Target, an HTH arsR-type domain-containing protein: MNELENLKQLEDEFKECRPVLTAIGDETRQLIILSLSKGSYPGMRVGEISRRTNLSRPAVSHHLKILKEAKIVNVVKQGTMNFYHINNPKKSGLVLMKALFSHLEEFMVDCWKMNLDETEI

Starting minibinder: MSLYEILQALKGFVDFILEASEKKEEELDEEEEAEIAKKISKADKELLSASENKGISSFRKAGIEYFKSKQ

Predicted complex (target, then binder):
């Protein structure tokens, strides 16, 4: 893959990840993510998250909507109860970020290696 | 932190969350969680800002500068 194709692929990956990057850029949402990572399937209800994070129930619900829209969390319904958990299928927001970060690291390492070997073109 | 160190922190965080949610991972106390939340939130904002304001090509120079500094 040439440099131009590599840069375009990275740009497309950043564009795809932008909602996820925006969603995790909030300290409160990070606390919710950390709390959910400790939960057992099927996940945690808003009340439990509220108690663990010391956030109001409306604040937790608002942040969960943002995290769900970014595909970082998902919900399982059991009767009238909603259980939130970290979304972990191949197309989850976190898996998309993992792919972006790995590709970006490879790009940065490759640029360093090429800089060692090349004269200016 | 350099952009490379920011990237490593974000990669480590994502891996930790995915593994924890899958295997039910170790406890962190409230102080550790608050520190992680603050650090990762800041790192994410810096990565996003760099990509938006300077463009993806800026990571070329950042990578070269980071690894040169480690010689």
């Amino acid at each position: 893959m040439n440099e131009l194709e590599n840069l375009k692929q990275l740009e497309d990956e950043f564009k795809e990840c932008r909602p996820v990057l925006t969603a995790i850029g909030d300290e409160t949402r990070q606390l919710i993510i950390l709390s959910l990572s400790k939960g057992s399937y099927p996940g945690m209800r808003v009340g439990e998250i509220s108690r663990r994070t010391n956030l109001s129930r409306p604040a937790v619900s608002h942040h969960l909507k943002i995290l769900k829209e970014a595909k970082i969390v998902n919900v399982v319904k059991q009767g009238t109860m909603n259980f939130y958990h970290i979304n972990n299928p191949k197309k989850s927001g976190l898996v998309l970020m993992k792919a972006l970060f790995s590709h970006l690291e490879e790009f940065m390492v490759d640029c360093w290696k090429m800089n060692l070997d090349e004269t200016e073109i | 932190m350099s952009l490379y160190e920011i990237l490593q922190a974000l990669k480590g965080f994502v891996d930790f969350i995915l593994e924890a949610s899958e295997k039910k991972e170790e406890e962190l106390d409230e102080e550790e969680e608050a520190e992680i939340a603050k650090k990762i939130s800041k790192a994410d904002k810096e990565l996003l800002s760099a990509s938006e304001n300077k463009g993806i090509s800026s990571f070329r120079k950042a990578g070269i500068e980071y690894f040169k500094s480690k010689q």

All structures and binding outcomes here are computed predictions, with no measured affinities behind them.

## Candidate 1

Mutating the binder's tyrosine 4 to phenylalanine, alanine 20 to isoleucine and lysine 24 to glycine is predicted to diminish binding sharply. Tyr4 lies against the target's Glu105 and Met108 and hydrogen-bonds to the glutamate, which phenylalanine cannot do without a hydroxyl. Ala20 sits against target Ser37, while Lys24 only grazes the target. The mutant has no reliable modelled placement, so the loss cannot be traced to one mutation.

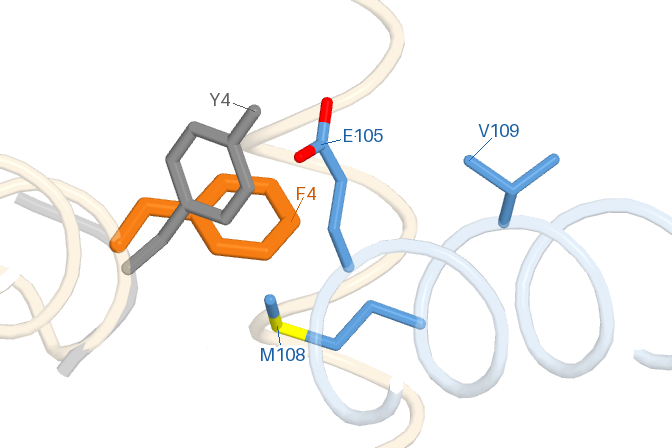
Tyrosine 4 to phenylalanine near target Glu105, Met108 and Val109, with the old side chain gray, the new one orange and target residues blue. In every panel, a dashed line is a polar contact in that particular model; the text goes by what most predictions agree on, which may be fewer bonds.

## Candidate 2

Aspartate 44 to arginine, in the binder's second helix, is predicted to diminish binding. Both side chains touch the target's Leu21, Ile24 and Gly25, but the hydrogen bond moves from the backbone of Gly25 to that of Leu21. Binder Lys45 also loses its bond to Gly25, suggesting that the long arginine unsettles the local fit.

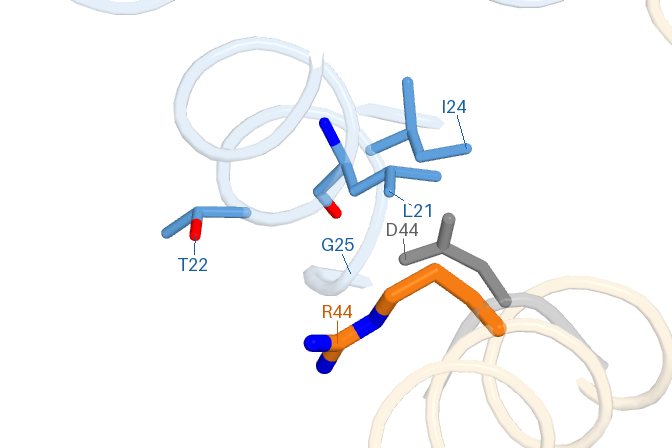
Aspartate 44 to arginine beside target Leu21, Ile24 and Gly25.

## Candidate 3

Leucine 7 to valine, in the binder's first helix, is predicted to boost binding. Valine keeps the target's Phe101 and Leu104 as partners and trades Glu105 for Met108, while binder Val14 gains target Met97. The shorter side chain may let the helix settle better on this hydrophobic surface. This candidate becomes the running best.

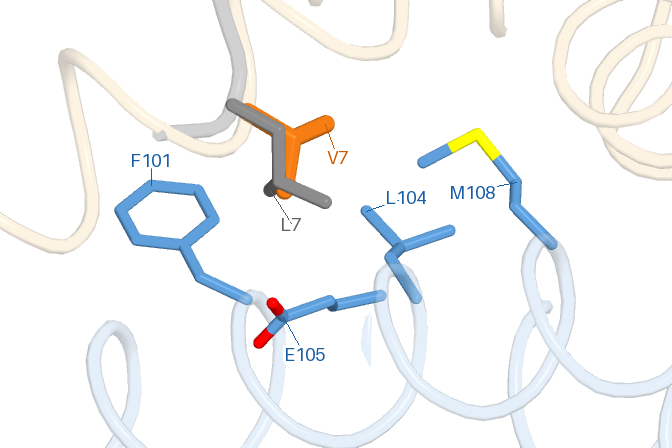
Leucine 7 to valine among target Phe101, Leu104, Glu105 and Met108.

## Candidate 4

Together, isoleucine 17 to leucine, glutamate 22 to methionine and phenylalanine 59 to leucine are predicted to diminish binding greatly. In the running best, Ile17 nestles among the target's Ile33, Leu34, Ser37, Ile86 and Leu94, Glu22 hydrogen-bonds to target Asn88, and Phe59 meets target Phe14, Leu104, Phe107 and Met108. Reshaping both hydrophobic anchors may be too disruptive, though no dependable complex is available to show it.

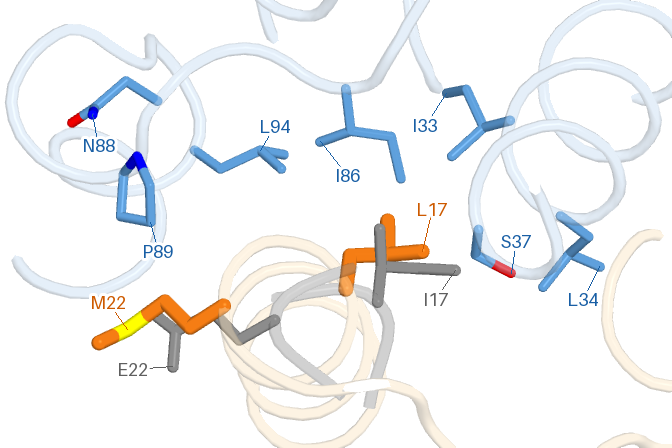
Isoleucine 17 to leucine and glutamate 22 to methionine near target Ile33, Leu34, Ile86 and Asn88.

## Candidate 5

This candidate changes lysine 11 to tyrosine, leucine 47 to tryptophan and lysine 68 to tyrosine, and is predicted to diminish binding severely. Replacing Lys11 removes a salt bridge to target Glu105, and tryptophan may crowd the space Leu47 fills against target Phe14 and Phe101. Lys68 originally rests on target Trp112. Where the new side chains would sit is uncertain.

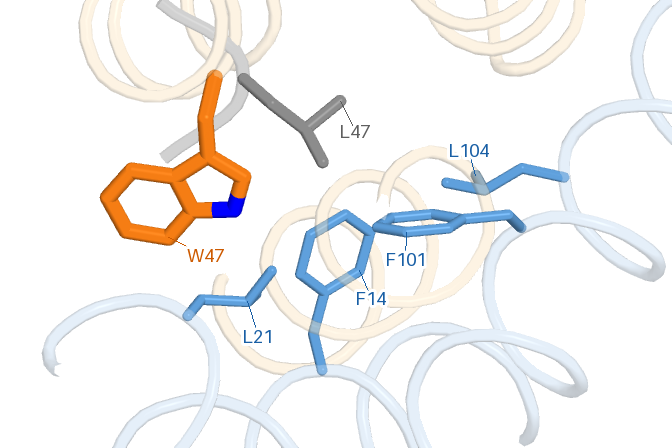
Leucine 47 to tryptophan, overlaid on the earlier pose, near target Phe14 and Phe101.

## Candidate 6

Binding is predicted to diminish steeply with lysine 11 to valine, glutamate 33 to tyrosine and phenylalanine 59 to arginine. The bridge to target Glu105 is again removed, and a bulky ring replaces Glu33 beside target Leu34. Arginine would bring a charge into the hydrophobic site of binder Phe59, a plausible cost, but the mutant cannot be placed reliably.

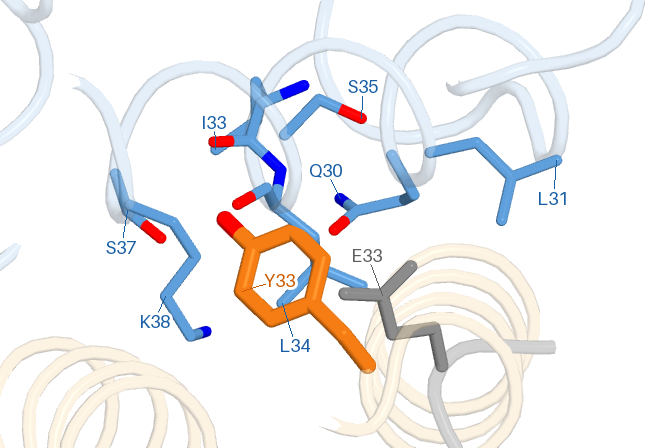
Glutamate 33 to tyrosine, overlaid on the earlier pose, near target Leu31, Leu34 and Lys38.

## Candidate 7

Combining valine 7 to methionine, leucine 48 to valine and phenylalanine 59 to leucine is predicted to diminish binding greatly. The mutations lengthen the side chain facing target Phe101, shorten the one on target Leu21 and remove the ring beside target Phe14. All remain hydrophobic, so shape probably matters, although the model is too uncertain to show which fit suffers.

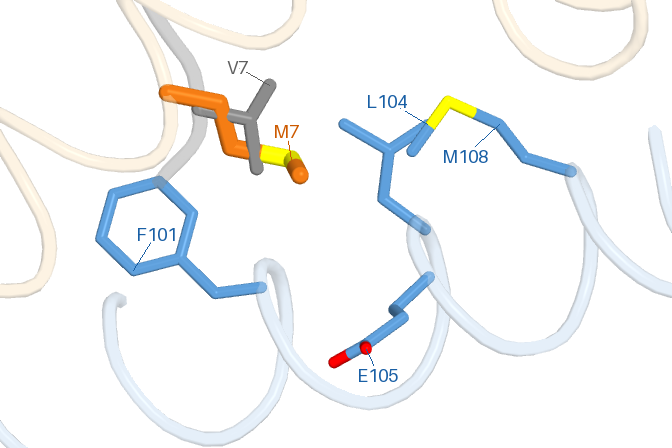
Valine 7 to methionine beside target Phe101, Leu104 and Met108.

## Candidate 8

Reversing a charge in the second helix, glutamate 33 to lysine, is predicted to diminish binding. Either residue leans on the target's Leu34, but lysine puts a positive charge close to target Arg52. That repulsion may outweigh a new backbone hydrogen bond between binder Ser21 and target Ser37.

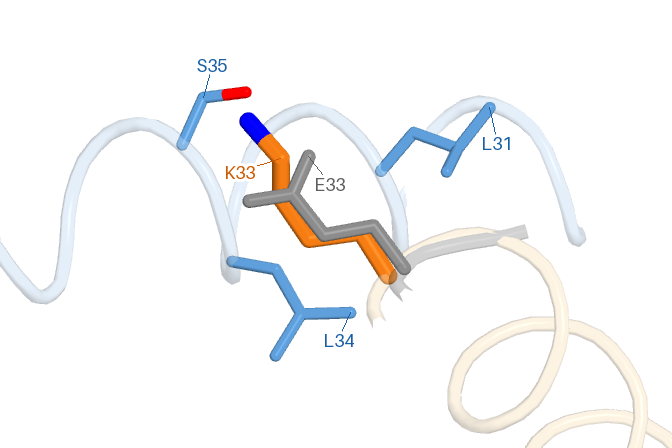
Glutamate 33 to lysine beside target Leu31, Leu34 and Ser35.

## Candidate 9

Alanine 20 to leucine is predicted to diminish binding sharply. Ala20, late in the binder's first helix, touches the target's Ser37. The larger side chain may be hard to accommodate in this sequence, but without a trustworthy bound structure the contacts cannot settle the cause.

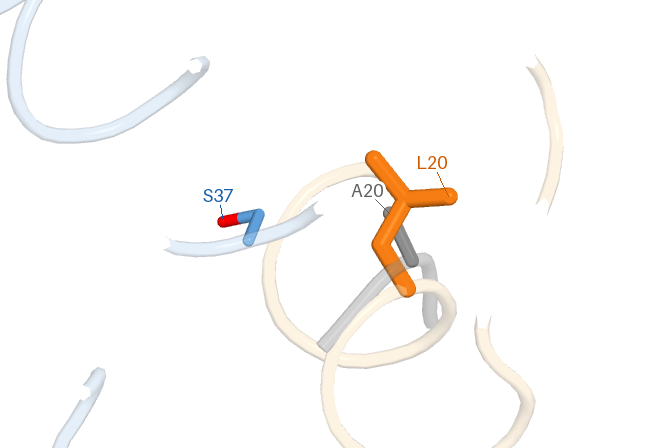
Alanine 20 to leucine next to target Ser37.

## Candidate 10

With glutamine 8 to arginine, leucine 48 to valine and phenylalanine 59 to leucine, binding is predicted to diminish. Arg8 turns a hydrogen bond with target Glu105 into a salt bridge, and Val48 still reaches target Leu21. Leu59 keeps the target's Leu104, Phe107 and Met108 but loses Phe14. The missing aromatic contact may cost more than the bridge returns, though neither effect is isolated.

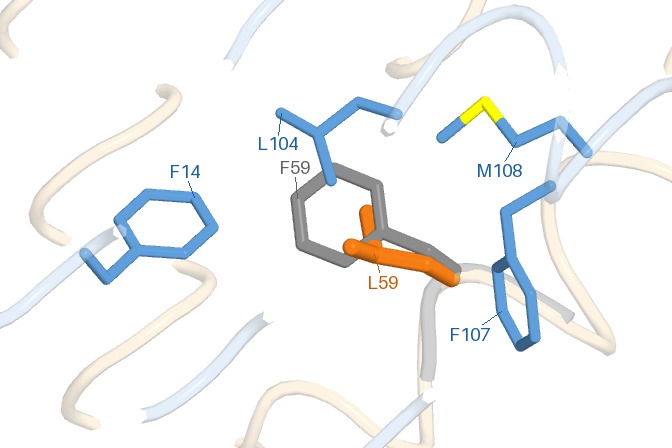
Phenylalanine 59 to leucine among target Phe14, Leu104, Phe107 and Met108.

## Candidate 11

The mutations are glutamate 27 to arginine, lysine 38 to glutamate and isoleucine 56 to arginine, a set predicted to diminish binding severely. Binder Glu27 touches target Lys38, where arginine could be repelled, while the binder's own Lys38 only brushes target Glu27. Ile56 covers the target's Leu7, Leu10, Glu11 and Phe14, a largely nonpolar patch that probably suits arginine poorly. No credible placement emerges to test these ideas.

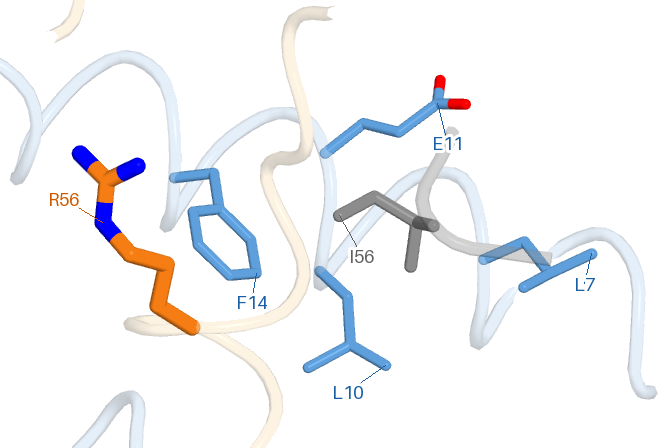
Isoleucine 56 to arginine, overlaid on the earlier pose, near target Leu7, Leu10, Glu11 and Phe14.

## Candidate 12

Aspartate 44 to phenylalanine, leucine 48 to methionine and phenylalanine 67 to leucine are predicted to leave binding about unchanged. Phe44 gives up the hydrogen bond to target Gly25 but extends to target Met97 and Phe101. Met48 reaches the target's Arg18 as well as Leu21, and Leu67 stays on target Val109 and Trp112. Extra packing may offset lost hydrogen bonds, including that from binder Tyr4 to target Glu105. Candidate 3 remains the running best.

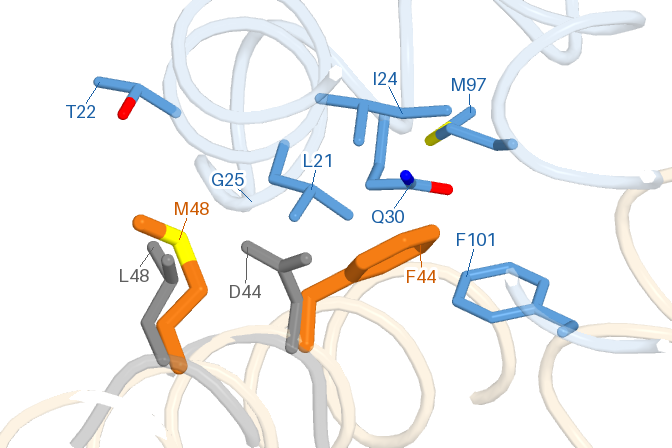
Aspartate 44 to phenylalanine and leucine 48 to methionine near target Leu21, Gly25, Met97 and Phe101.

## Candidate 13

Changing valine 14 to alanine, alanine 20 to leucine and lysine 24 to glycine is predicted to boost binding. Ala14 largely withdraws from the target's Leu94, Met97, Lys98 and Phe101, and Gly24 gives up a hydrogen bond to target Ser40. In return, Leu20 reaches target Lys38 as well as Ser37, the backbone of binder Leu28 hydrogen-bonds to that lysine, and binder Lys11 and Asp15 settle against target Ser102 and Lys98, respectively.

Leu20 alone is strongly disfavored in candidate 9, so the smaller Ala14, the flexible loop residue Gly24, or both may let the binder shift to accommodate it. All three mutations join Val7 in the running best.

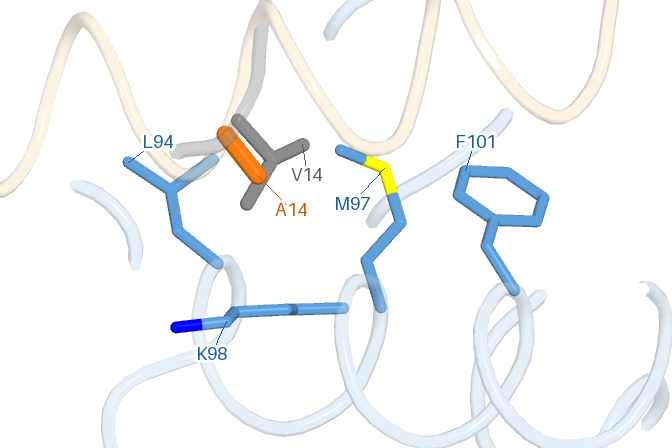
Valine 14 to alanine beside target Leu94, Met97, Lys98 and Phe101.

## Candidate 14

Phenylalanine 13 to tyrosine is predicted to diminish binding greatly. The binder's Phe13 lies against target Gln30, and tyrosine adds only a hydroxyl. That group may lack room or a hydrogen-bond partner at the ring's tip, but the mutant's position is unresolved and the contacts do not explain so large an effect.

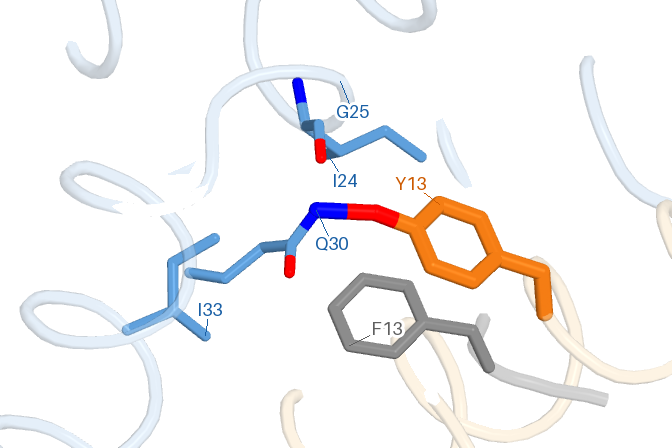
Phenylalanine 13 to tyrosine near target Ile24, Gly25, Gln30 and Ile33.

## Candidate 15

Serine 41 to lysine, leucine 47 to isoleucine and alanine 62 to leucine are together predicted to diminish binding sharply. The small Ser41 sits against the target's Gly25 and Asp26, where lysine may not fit. Isoleucine alters the branching beside target Phe14 and Phe101, and leucine adds bulk where Ala62 skims target Met108. With no reliable complex, these effects cannot be separated.

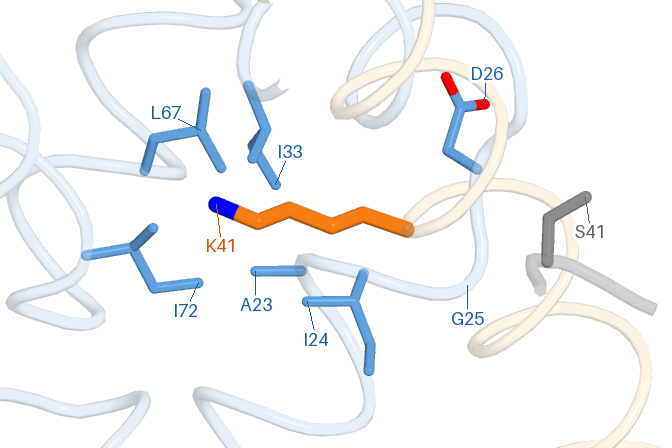
Serine 41 to lysine, overlaid on the earlier pose, near target Ile24, Gly25 and Asp26.

## Candidate 16

After leucine 10 to phenylalanine, glutamate 33 to aspartate and arginine 60 to proline, binding is predicted to diminish severely. In the running best, Leu10 touches target Phe101, Glu33 forms a salt bridge with target Lys38, and Arg60 pairs with the target's Glu3 while lying along Phe107 and Cys111. Proline removes that positive charge and may distort the third helix, and the shorter aspartate may miss its partner. The new contacts cannot be modelled with confidence.

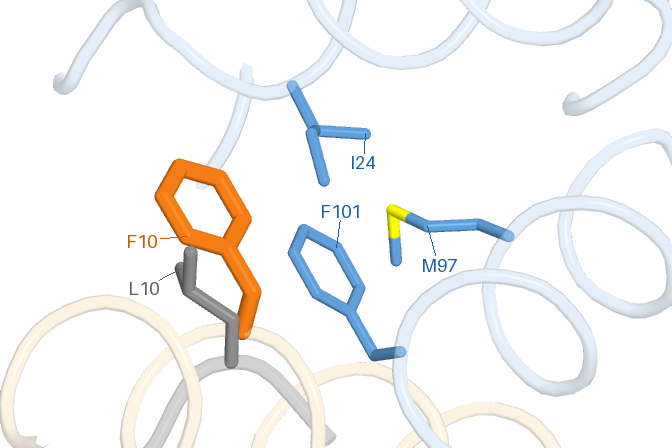
Leucine 10 to phenylalanine near target Ile24, Met97 and Phe101.

## Candidate 17

A single mutation, glutamine 8 to tyrosine, is predicted to diminish binding steeply. The binder's Gln8 now makes only glancing contact with target Glu105, and the tyrosine variant has no convincing bound arrangement. The contacts leave this result unexplained.

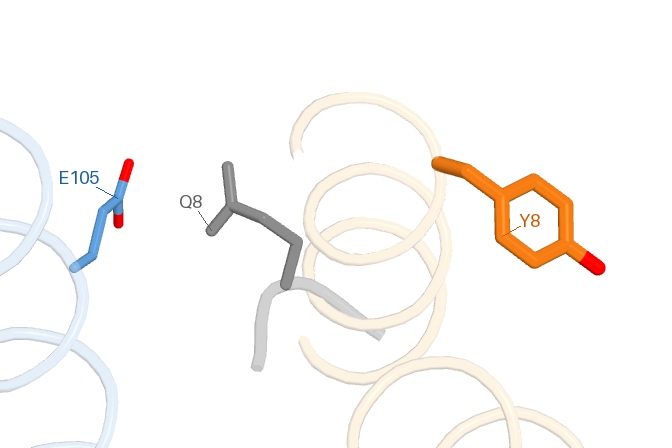
Glutamine 8 to tyrosine, overlaid on the earlier pose, beside target Glu105.

## Candidate 18

Predicted binding holds roughly steady with phenylalanine 13 to lysine, aspartate 44 to asparagine and serine 51 to valine. Lys13 only grazes target Gln30, Asn44 hydrogen-bonds to the backbone of target Leu21 instead of Gly25, and Val51 keeps the contact with target Phe14. A ring at binder position 13 thus seems dispensable, at least in this combination. The mutations are not carried forward.

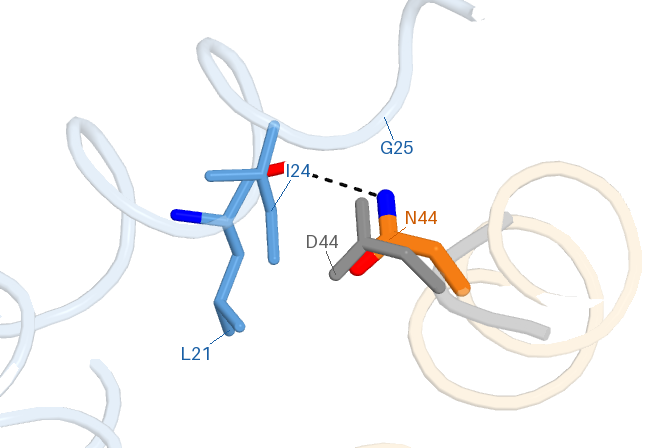
Aspartate 44 to asparagine beside target Leu21, Ile24 and Gly25.

## The resulting design

The overall best is candidate 13: MSLYEIVQALKGFADFILELSEKGEEELDEEEEAEIAKKISKADKELLSASENKGISSFRKAGIEYFKSKQ

It carries leucine 7 to valine, valine 14 to alanine, alanine 20 to leucine and lysine 24 to glycine, which together are predicted to boost binding greatly over the start.

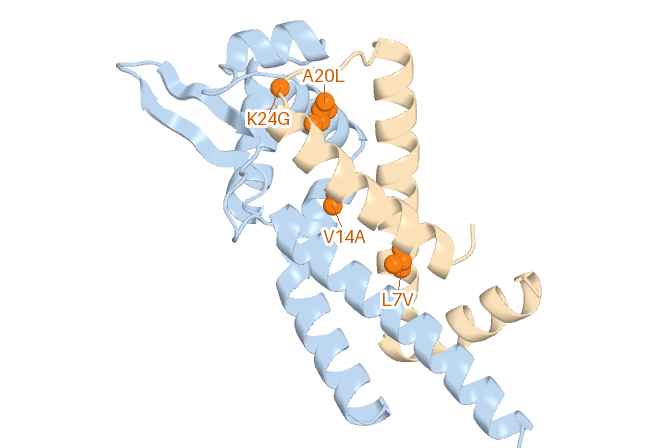
The final complex, with the target pale blue, the binder pale orange and side chains that differ from the start as orange spheres.

## What the predictions favor

The predictions favor closely fitted hydrophobic side chains on all three binder helices. Val7, Leu10 and Leu47 gather around target Phe101, Ile17 fills the patch around target Ile33 and Leu94, and Ile56 and Phe59 meet target Phe14. Binder Ile64 and Phe67 cover target Trp112. Valine is preferred to leucine at position 7, while Leu20 is favored only in company with Ala14 and Gly24.

Around this core, the favored design matches charges: binder Lys11, Asp15, Glu33, Glu52 and Arg60 pair with target Glu105, Lys98, Lys38, Arg18 and Glu3, respectively. Binder Asp44 hydrogen-bonds to the target backbone, though phenylalanine and asparagine are tolerated there alongside other mutations.

Single mutations argue against tyrosine at binder positions 8 and 13, lysine at 33 and arginine at 44. Combined mutations suggest, less firmly, keeping the ring at 59 and avoiding charge at 56 or 59, extra bulk at 41 or 47, and proline in the third helix.